Target, an HTH marR-type domain-containing protein: MENFCRMKELYRIVQQLELAVQQAHGLSVSECLTLCNIKNGTHSASELAENLSQSKSRISKILSGLEKKGLIQRKFDEKDKRKTIFAFTLLGKAKAAEVEQSTVDFPDVQINCKS

Starting antibody Fv, numbered sequentially along each chain: VH: EVKLQESGPSLVKPSQTLSLTCSVTGDSIANSHGSWIRQFPGNRLEYMGFVDENDDAYYNPSLKSRISITRDTSKNQYYLDLNSVTTEDTAVYYCANNGFEYWGQGTTVTVSS VL: DIELTQSPATLSVTPGNSVSISCRASQSPTNGFRDRTLFWYQQKSHESPRLLIKYISKLHSGIPSRFSGSGSGTDFTLSINSVETEDLAVYFCQQEIGNNVTFGGGTKLEIK

Backbone model:
């Protein structure tokens, strides 16, 4: 009961964060976190899945969405041509910078930035 | 404050290579995209391409066979080379940084024999 | 190729009146976010372009609030409320999808 009530509160906070991020950037929280990881040097789906604690299939869906939005593009790794990496487009570089510099104001909610 | 300044020849003969430099002050270009845009007589703007923070370049397909965009982070400069110019390449040439938030003053290049 | 068509090509206005400038994209993006990649620029005589509006409607830092942007799909509008004499310029829309950048043909705003 106590653990379920805490999970409910965390879920509410995440939902409020999703609404605010969508309003500010037109992106989901997961999409914003993915852009930040790519900006900080994480370029493969496997590394992104590990860093974001997501399944490979979930990361693949997020990456496909960002690619359809024109924010990232696929490239082959020059050192290993079998490996696909992701890089920003011109638009994606600008958007990632805006996301990283953004703060979200929730007067009724405390935001904890734990990575 | 970030400032961009274009430099290079104002007159180039047909068939030669147009070479321009964009000098950036106020921030490092190491983690930035550098773009080149030109404006023809009559105000039409044409995006030429960019070079990214990994030295990968992307070009407007209409220019792809003639254009090279590079940078030198130690000099904090971007470069444009446009080969085999014609009178149709007469324009004002601008460089711009990330998201076209900062533009240079532009440099007028005339291609004439 | 994406083409941006601006209308009108020239617009004359008395100071204090409001104007609207139209930008139409040749393709209808279907995935929502691409509609949000439209930008507006102002270019005064003998100056470089100046960013006014990002992502359809987001006012760039330092731009007066009399400028606003709106639109969706293929149809976008720059509005100038209570035009001032300093607003004499050419205005461009610009769309960015991936690495592809396209500018509109421009709209010249003249002050009567």
């Amino acid at each position: 009961m106590e653990n379920f009530c805490r999970m409910k509160e965390l879920y509410r906070i995440v939902q409020q964060l999703e609404l605010a991020v969508q309003q500010a950037h037109g992106l989901s929280v997961s999409e914003c976190l993915t852009l930040c990881n790519i900006k900080n040097g994480t370029h493969s789906a496997s590394e992104l899945a590990e860093n974001l604690s997501q399944s490979k299939s979930r990361i693949s869906k997020i990456l496909s969405g960002l690619e359809k939005k024109g924010l990232i593009q696929r490239k082959f790794d020059e050192k290993d041509k079998r490996k696909t990496i992701f890089a920003f487009t011109l638009l994606g570089k600008a958007k990632a910078a805006e996301v990283e510099q953004s703060t979200v104001d929730f007067p009724d909610v405390q935001i904890n930035c734990k990575s | 404050e970030v400032k961009l300044q274009e430099s290079g020849p104002s007159l180039v003969k047909p068939s030669q290579t147009l070479s321009l430099t964009c000098s950036v002050t106020g921030d490092s270009i190491a983690n930035s995209h550098g773009s080149w845009i030109r404006q023809f007589p009559g105000n039409r703007l044409e995006y030429m391409g960019f070079v990214d923070e990994n030295d990968d370049a992307y070009y407007n397909p209409s220019l792809k066979s003639r254009i090279s965009i590079t940078r030198d982070t130690s000099k904090n400069q971007y470069y444009l080379d446009l080969n085999s110019v014609t009178t149709e390449d007469t324009a004002v040439y601008y460089c711009a940084n990330n998201g076209f938030e900062y533009w240079g003053q532009g440099t007028t290049v005339t291609v004439s024999s | 190729d994406i083409e941006l068509t601006q209308s009108p090509a020239t617009l004359s206005v008395t100071p204090g009146n409001s104007v609207s400038i139209s930008c139409r994209a040749s393709q209808s993006p279907t995935n929502g976010f691409r509609d949000r990649t439209l930008f507006w620029y102002q270019q005064k005589s003998h100056e470089s372009p100046r960013l006014l509006i990002k992502y359809i409607s987001k006012l760039h830092s330092g731009i007066p609030s009399r400028f606003s942007g709106s639109g969706s799909g293929t149809d976008f509008t720059l509005s100038i409320n209570s035009v001032e004499t300093e607003d004499l310029a050419v205005y461009f829309c610009q769309q960015e999808i991936g690495n592809n950048v396209t500018f509109g043909g421009g709209t010249k705003l003249e002050i009567k």

All structures and binding outcomes here are computed predictions, and none has been measured.

## Trial 1

Good or bad for binding: glutamate in place of VH Asp52 and tryptophan in place of VL Asn31?

Result: Bad, the prediction says. The original residues only graze target Lys75 and Lys68, respectively. Larger side chains may fit poorly there, but the variant has no reliable pose to show it. The starting design remains the best design so far.

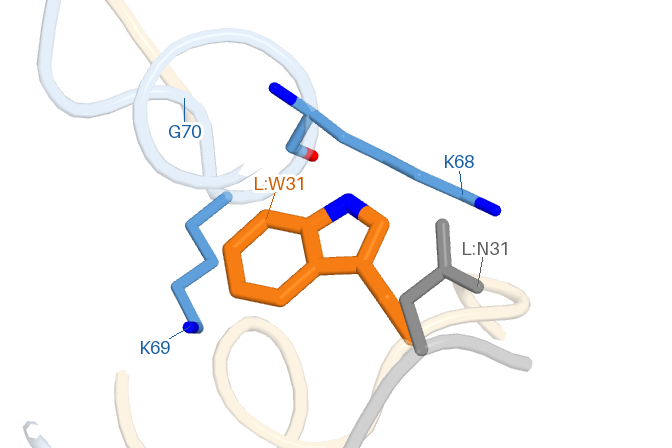
Tryptophan in place of VL Asn31 near target Lys68, Lys69 and Gly70, with the old side chain gray, the new orange and the target blue. Only one of the repeated predictions is pictured each time, with dashes for its possible hydrogen bonds; the text goes by what most predictions agree on, which may be fewer bonds.

## Trial 2

Can I order leucine in place of VL Arg34, aspartate in place of VL Tyr55 and asparagine in place of VL Gly98 without losing binding?

Result: No, predicted binding drops. VL Tyr55 rests against target Glu98, which could repel an aspartate, while the other two residues make only glancing contact. With the new pose uncertain, no single substitution can be blamed.

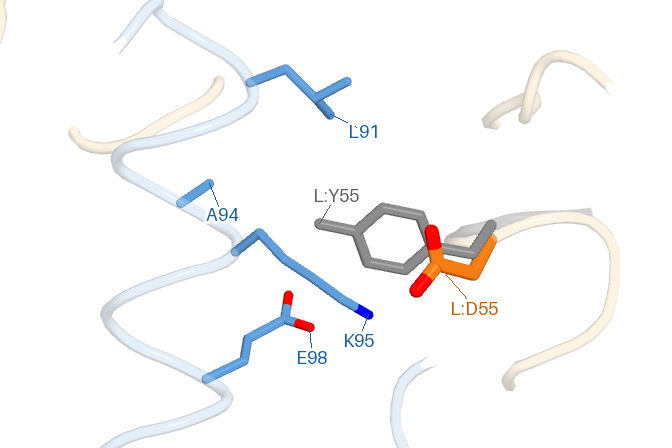
Aspartate in place of VL Tyr55, overlaid on the earlier pose near target Lys95 and Glu98.

## Trial 3

Does glycine in place of VH Asp52, with tryptophan in place of VL Phe33 and leucine in place of VL Tyr55, make a stronger binder?

Result: No, it is predicted to be weaker. VL Phe33 lies against target Lys69 and Leu71, and VL Tyr55 against target Glu98. Reshaping both aromatic contacts may spoil the fit, though the variant cannot be placed reliably.

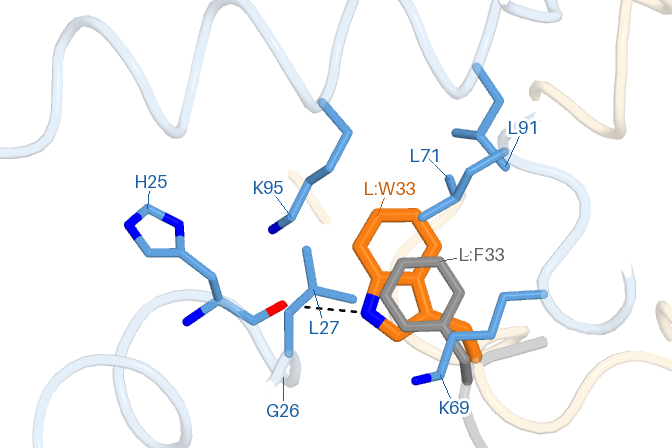
Tryptophan in place of VL Phe33 near target Leu27, Lys69 and Leu71.

## Trial 4

If we put glutamine in place of VH Glu101, do we lose affinity?

Result: Yes, computed affinity falls. This CDR-H3 residue has no lasting contact with the target and the variant's pose is unresolved, so contacts do not explain the loss.

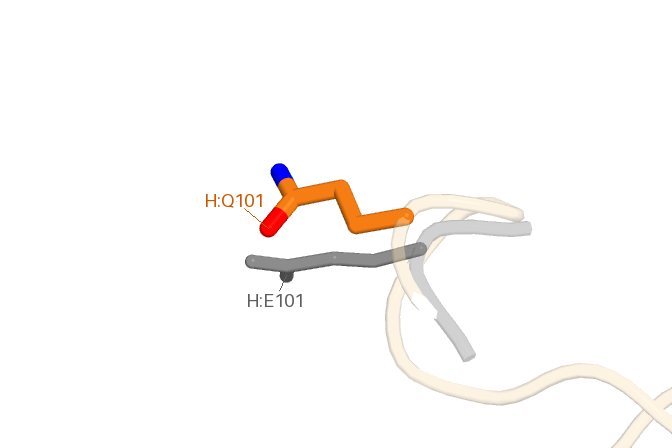
Glutamine in place of VH Glu101, with no target residue close enough to draw.

## Trial 5

Is aspartate in place of VL Tyr55 worth pursuing on its own?

Result: No, it is expected to bind worse. An acid replaces the CDR-L2 ring lying against target Glu98. Lost packing and charge repulsion are plausible causes, although no dependable pose emerges.

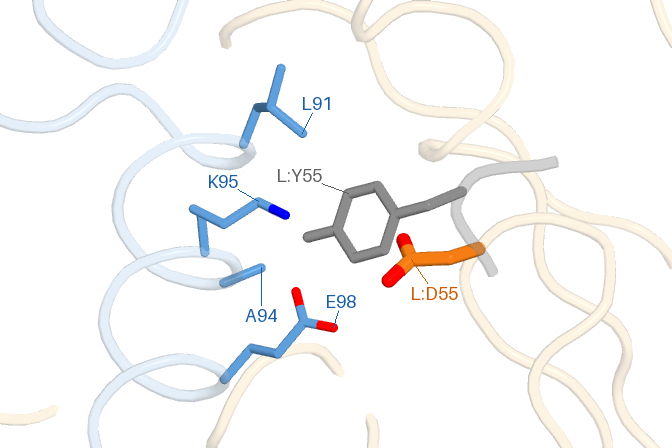
Aspartate in place of VL Tyr55 near target Ala94, Lys95 and Glu98.

## Trial 6

Good or bad for binding: methionine in place of VH Tyr58?

Result: Bad, as modelled. This CDR-H2 tyrosine packs against target Gln73 and hydrogen-bonds to it. Methionine's placement is uncertain, but it has neither ring nor hydroxyl, which probably accounts for the loss.

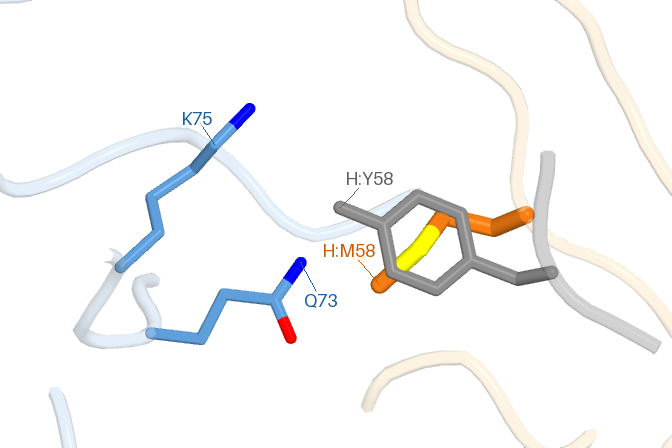
Methionine in place of VH Tyr58 near target Gln73 and Lys75.

## Trial 7

Can I order threonine in place of VH Ser35 and glycine in place of VH Phe50 without worrying about binding?

Result: No, binding is predicted to drop. VH Phe50 presses against target Leu90, which VH Ser35 only brushes. Glycine presumably strips away hydrophobic cover, but the pose is doubtful and threonine may contribute too.

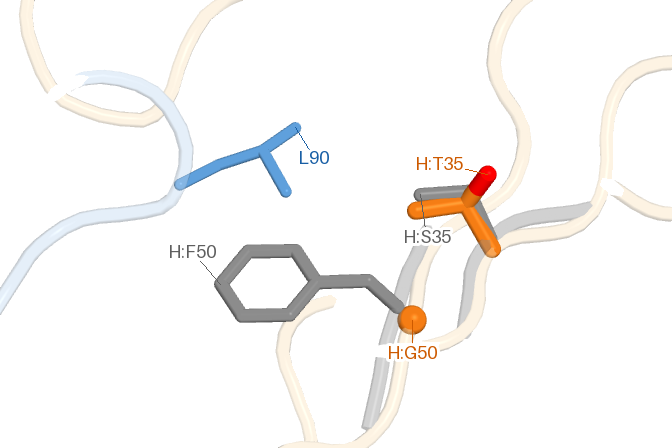
Glycine in place of VH Phe50 and threonine in place of VH Ser35, overlaid on the earlier pose near target Leu90.

## Trial 8

Is the variant with tyrosine in place of VH His33 a stronger binder?

Result: No, it is predicted to bind about as well and is not kept. This CDR-H1 histidine sits against target Leu90 and Lys93. One ring may stand in for another, though no trustworthy pose confirms that.

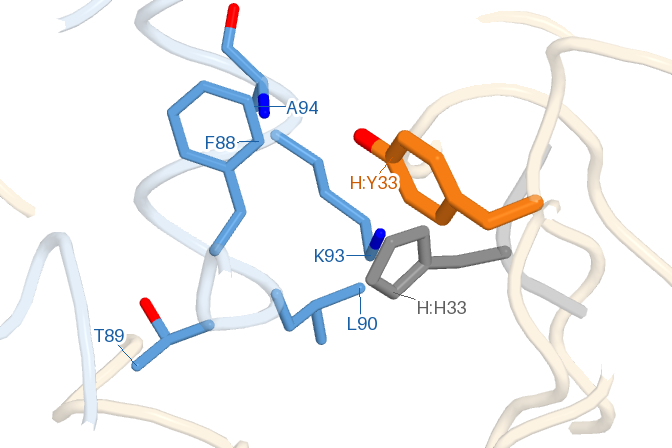
Tyrosine in place of VH His33 near target Phe88, Leu90 and Lys93.

## Trial 9

If we put histidine in place of VH Tyr58 and glycine in place of VL Lys54, do we lose affinity?

Result: Yes, predicted affinity falls. Glycine cannot keep the framework lysine's salt bridge to target Glu98, and histidine may not reach target Gln73 as tyrosine does. Either could matter, and the new contacts are unknown.

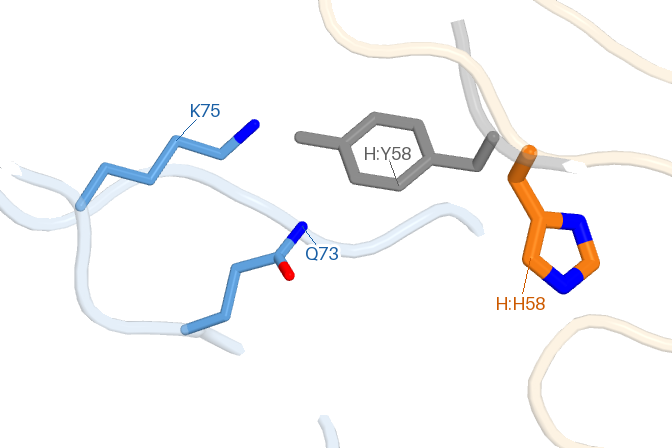
Histidine in place of VH Tyr58 near target Gln73 and Lys75.

## Trial 10

Is tyrosine in place of VH Phe100 worth pursuing?

Result: No, modelled binding is worse. This CDR-H3 ring meets target Leu90. An added hydroxyl may be unwelcome in such nonpolar surroundings, but the pose is too uncertain to tell.

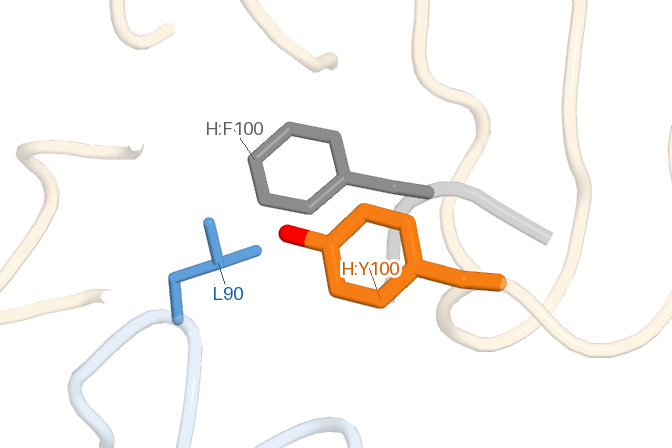
Tyrosine in place of VH Phe100 near target Leu90.

## Trial 11

Good or bad for binding: isoleucine in place of VH Asp52, leucine in place of VL Phe39 and isoleucine in place of VL Gly98?

Result: Bad, by prediction. VH Asp52 grazes target Lys75, VL Gly98 skims target Gly70 and Thr89 through Leu91, and VL Phe39 makes no consistent contact. These faint contacts and an unsettled pose leave the loss unexplained.

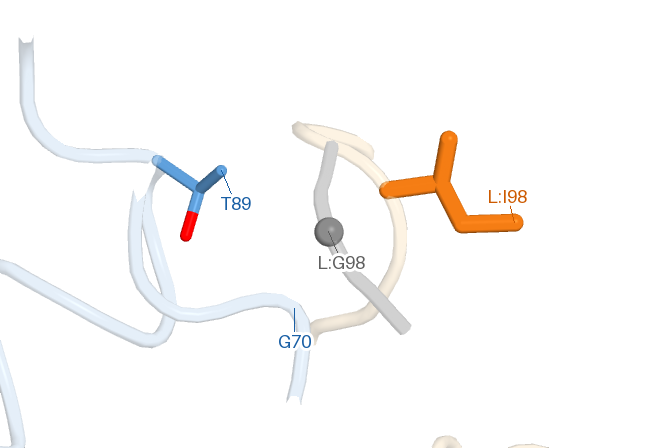
Isoleucine in place of VL Gly98 near target Gly70 and Thr89.

## Trial 12

Can I order lysine in place of VL Tyr55 without losing binding?

Result: Yes, predicted binding holds steady. Attraction to target Glu98 may make up for the lost ring, as aspartate cannot, though the pose is unreliable. The starting design is still the best design so far.

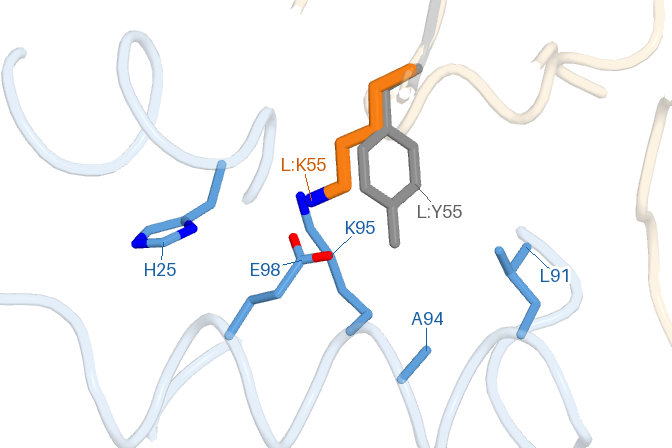
Lysine in place of VL Tyr55, overlaid on the earlier pose near target Lys95 and Glu98.

## Trial 13

Does tyrosine in place of VH Asn54, with glutamine in place of VH Glu101 and arginine in place of VL Gly98, make a stronger binder?

Result: Yes, it is predicted to be far stronger and becomes the best design so far. Where asparagine has no stable contact, VH Tyr54 hydrogen-bonds to target His43 and packs against target Lys75 and Ala87. Elsewhere, VH His33 gains packing with target Phe88, and VH Asp56 no longer sits near the like charge of target Glu78.

Neither VH Gln101 nor VL Arg98 touches the target steadily, and the glutamine alone is unfavorable in trial 4. The tyrosine's longer reach is thus the likeliest explanation, but no variant isolates it.

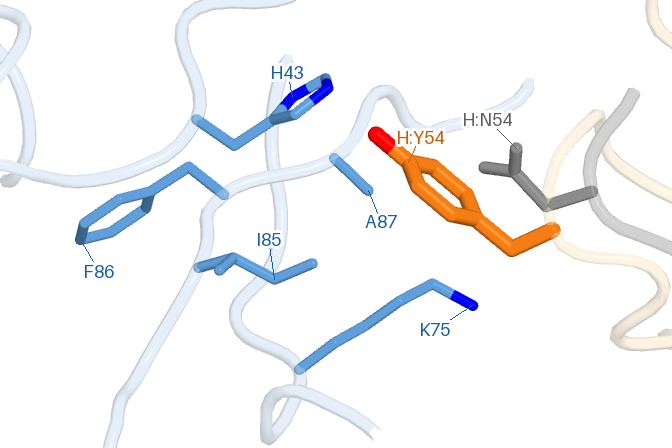
Tyrosine in place of VH Asn54 near target His43, Lys75 and Ala87.

## Trial 14

If we put threonine in place of VH Asp56 and tryptophan in place of VH Phe100, do we lose affinity?

Result: Yes, computed affinity falls, and neither is kept. Threonine trades a salt bridge to target Lys75 for a hydrogen bond, and VH Tyr58 loses its own hydrogen bond to that lysine. Tryptophan packs against target Leu90 and Leu91, whereas phenylalanine now only brushes Leu90. The weakened polar network may outweigh that gain, or the larger ring may fit poorly.

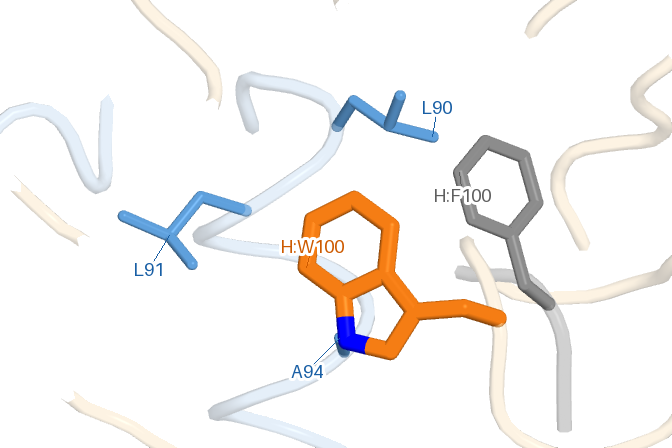
Tryptophan in place of VH Phe100 near target Leu90, Leu91 and Ala94.

## Trial 15

Is methionine in place of VL Glu96 worth pursuing?

Result: Yes, it is predicted to bind better and is carried forward. In the preceding design, this CDR-L3 glutamate packs only against target Leu91, while methionine reaches both Leu90 and Leu91. A flexible nonpolar chain probably suits two leucines better than a charge does. Nearby, VL Arg98 gains packing against target Gly70 and hydrogen bonds to the backbone of target Glu67 and Leu90.

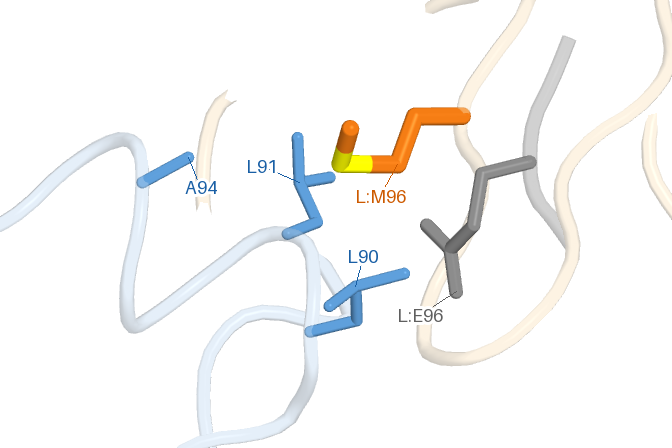
Methionine in place of VL Glu96 near target Leu90, Leu91 and Ala94.

## Trial 16

Good or bad for binding: threonine in place of VH Ser35, glutamine in place of VH Phe50 and phenylalanine in place of VL Asn99?

Result: Bad, with a large predicted loss. VL Asn99 hydrogen-bonds to target Gln73 and the Leu90 backbone, which a phenylalanine side chain cannot do. Glutamine meanwhile replaces a ring covering target Leu90 with a polar group, and threonine alters a marginal contact there. No convincing pose remains, so each substitution's share is unknown.

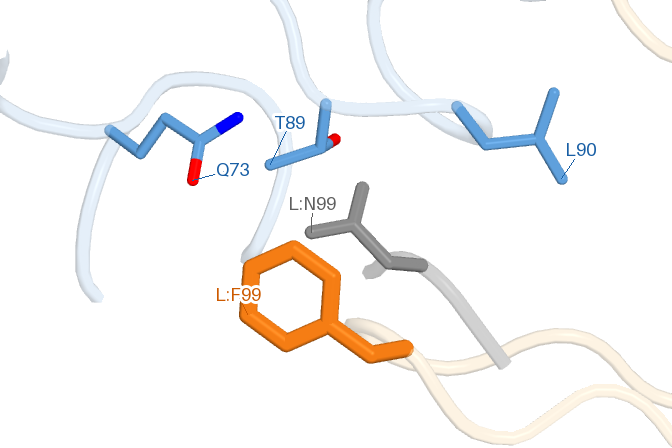
Phenylalanine in place of VL Asn99 near target Gln73, Thr89 and Leu90.

## Trial 17

Can I order aspartate in place of VL Thr30 and alanine in place of VL Val101 without losing binding?

Result: Yes, binding is expected to improve, and both are kept. Before and after, VL position 30 makes no persistent contact and VL position 101 only grazes target Leu90. VH Phe100 gains packing against that leucine as VH His33 loses it. This suggests a subtle rearrangement but does not clearly explain the gain.

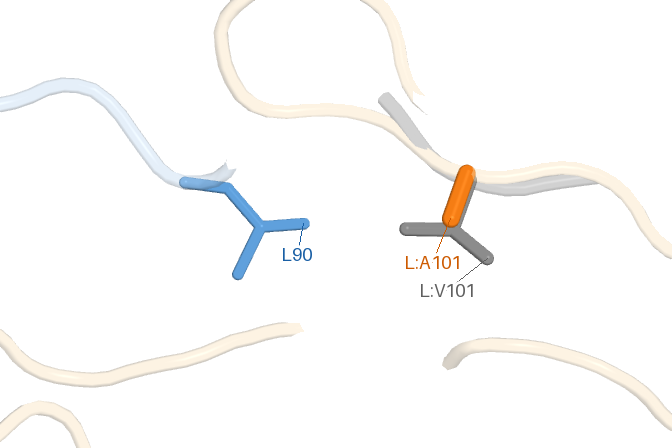
Alanine in place of VL Val101 near target Leu90.

## What this target wants

The best design overall combines trials 13, 15 and 17, has a confidently modelled interface and is predicted to bind far better than the start.

Final design: VH: EVKLQESGPSLVKPSQTLSLTCSVTGDSIANSHGSWIRQFPGNRLEYMGFVDEYDDAYYNPSLKSRISITRDTSKNQYYLDLNSVTTEDTAVYYCANNGFQYWGQGTTVTVSS VL: DIELTQSPATLSVTPGNSVSISCRASQSPDNGFRDRTLFWYQQKSHESPRLLIKYISKLHSGIPSRFSGSGSGTDFTLSINSVETEDLAVYFCQQMIRNNATFGGGTKLEIK

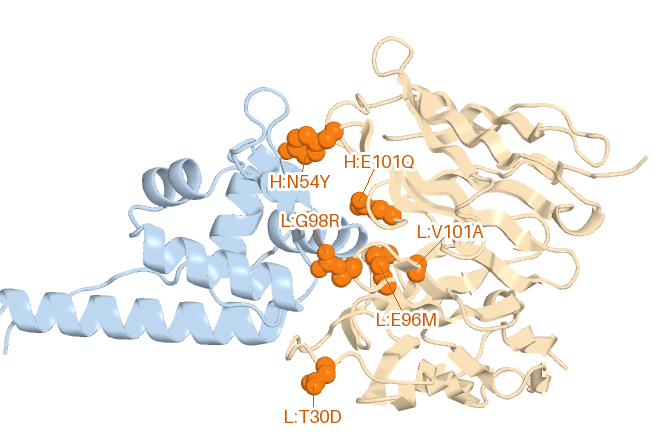
The whole final complex, with the target pale blue, the binder pale orange and side chains that differ from the start as orange spheres.

The predictions favor a largely nonpolar cradle for target Leu90 and Leu91, built from VH Tyr47, Phe50 and Phe100 and VL Met96. Beside it, they favor side chains that both pack and hydrogen-bond: VH Tyr54 reaching target His43, Lys75 and Ala87, and VH Tyr58 and VL Asn99 meeting target Gln73.

Complementary charges complete the modelled interface. VH Asp52 and Asp56 pair with target Lys75, VH Glu53 with target Lys93, and VL Lys54 with target Glu98, near which VL position 55 tolerates tyrosine or lysine.

The predictions argue against an acid at VL position 55 or 96, methionine at VH position 58 and an added hydroxyl on VH Phe100. Less certainly, because the substitutions come in groups, they also discourage removing the VH Phe50 ring, the VL Asn99 amide or the salt bridges.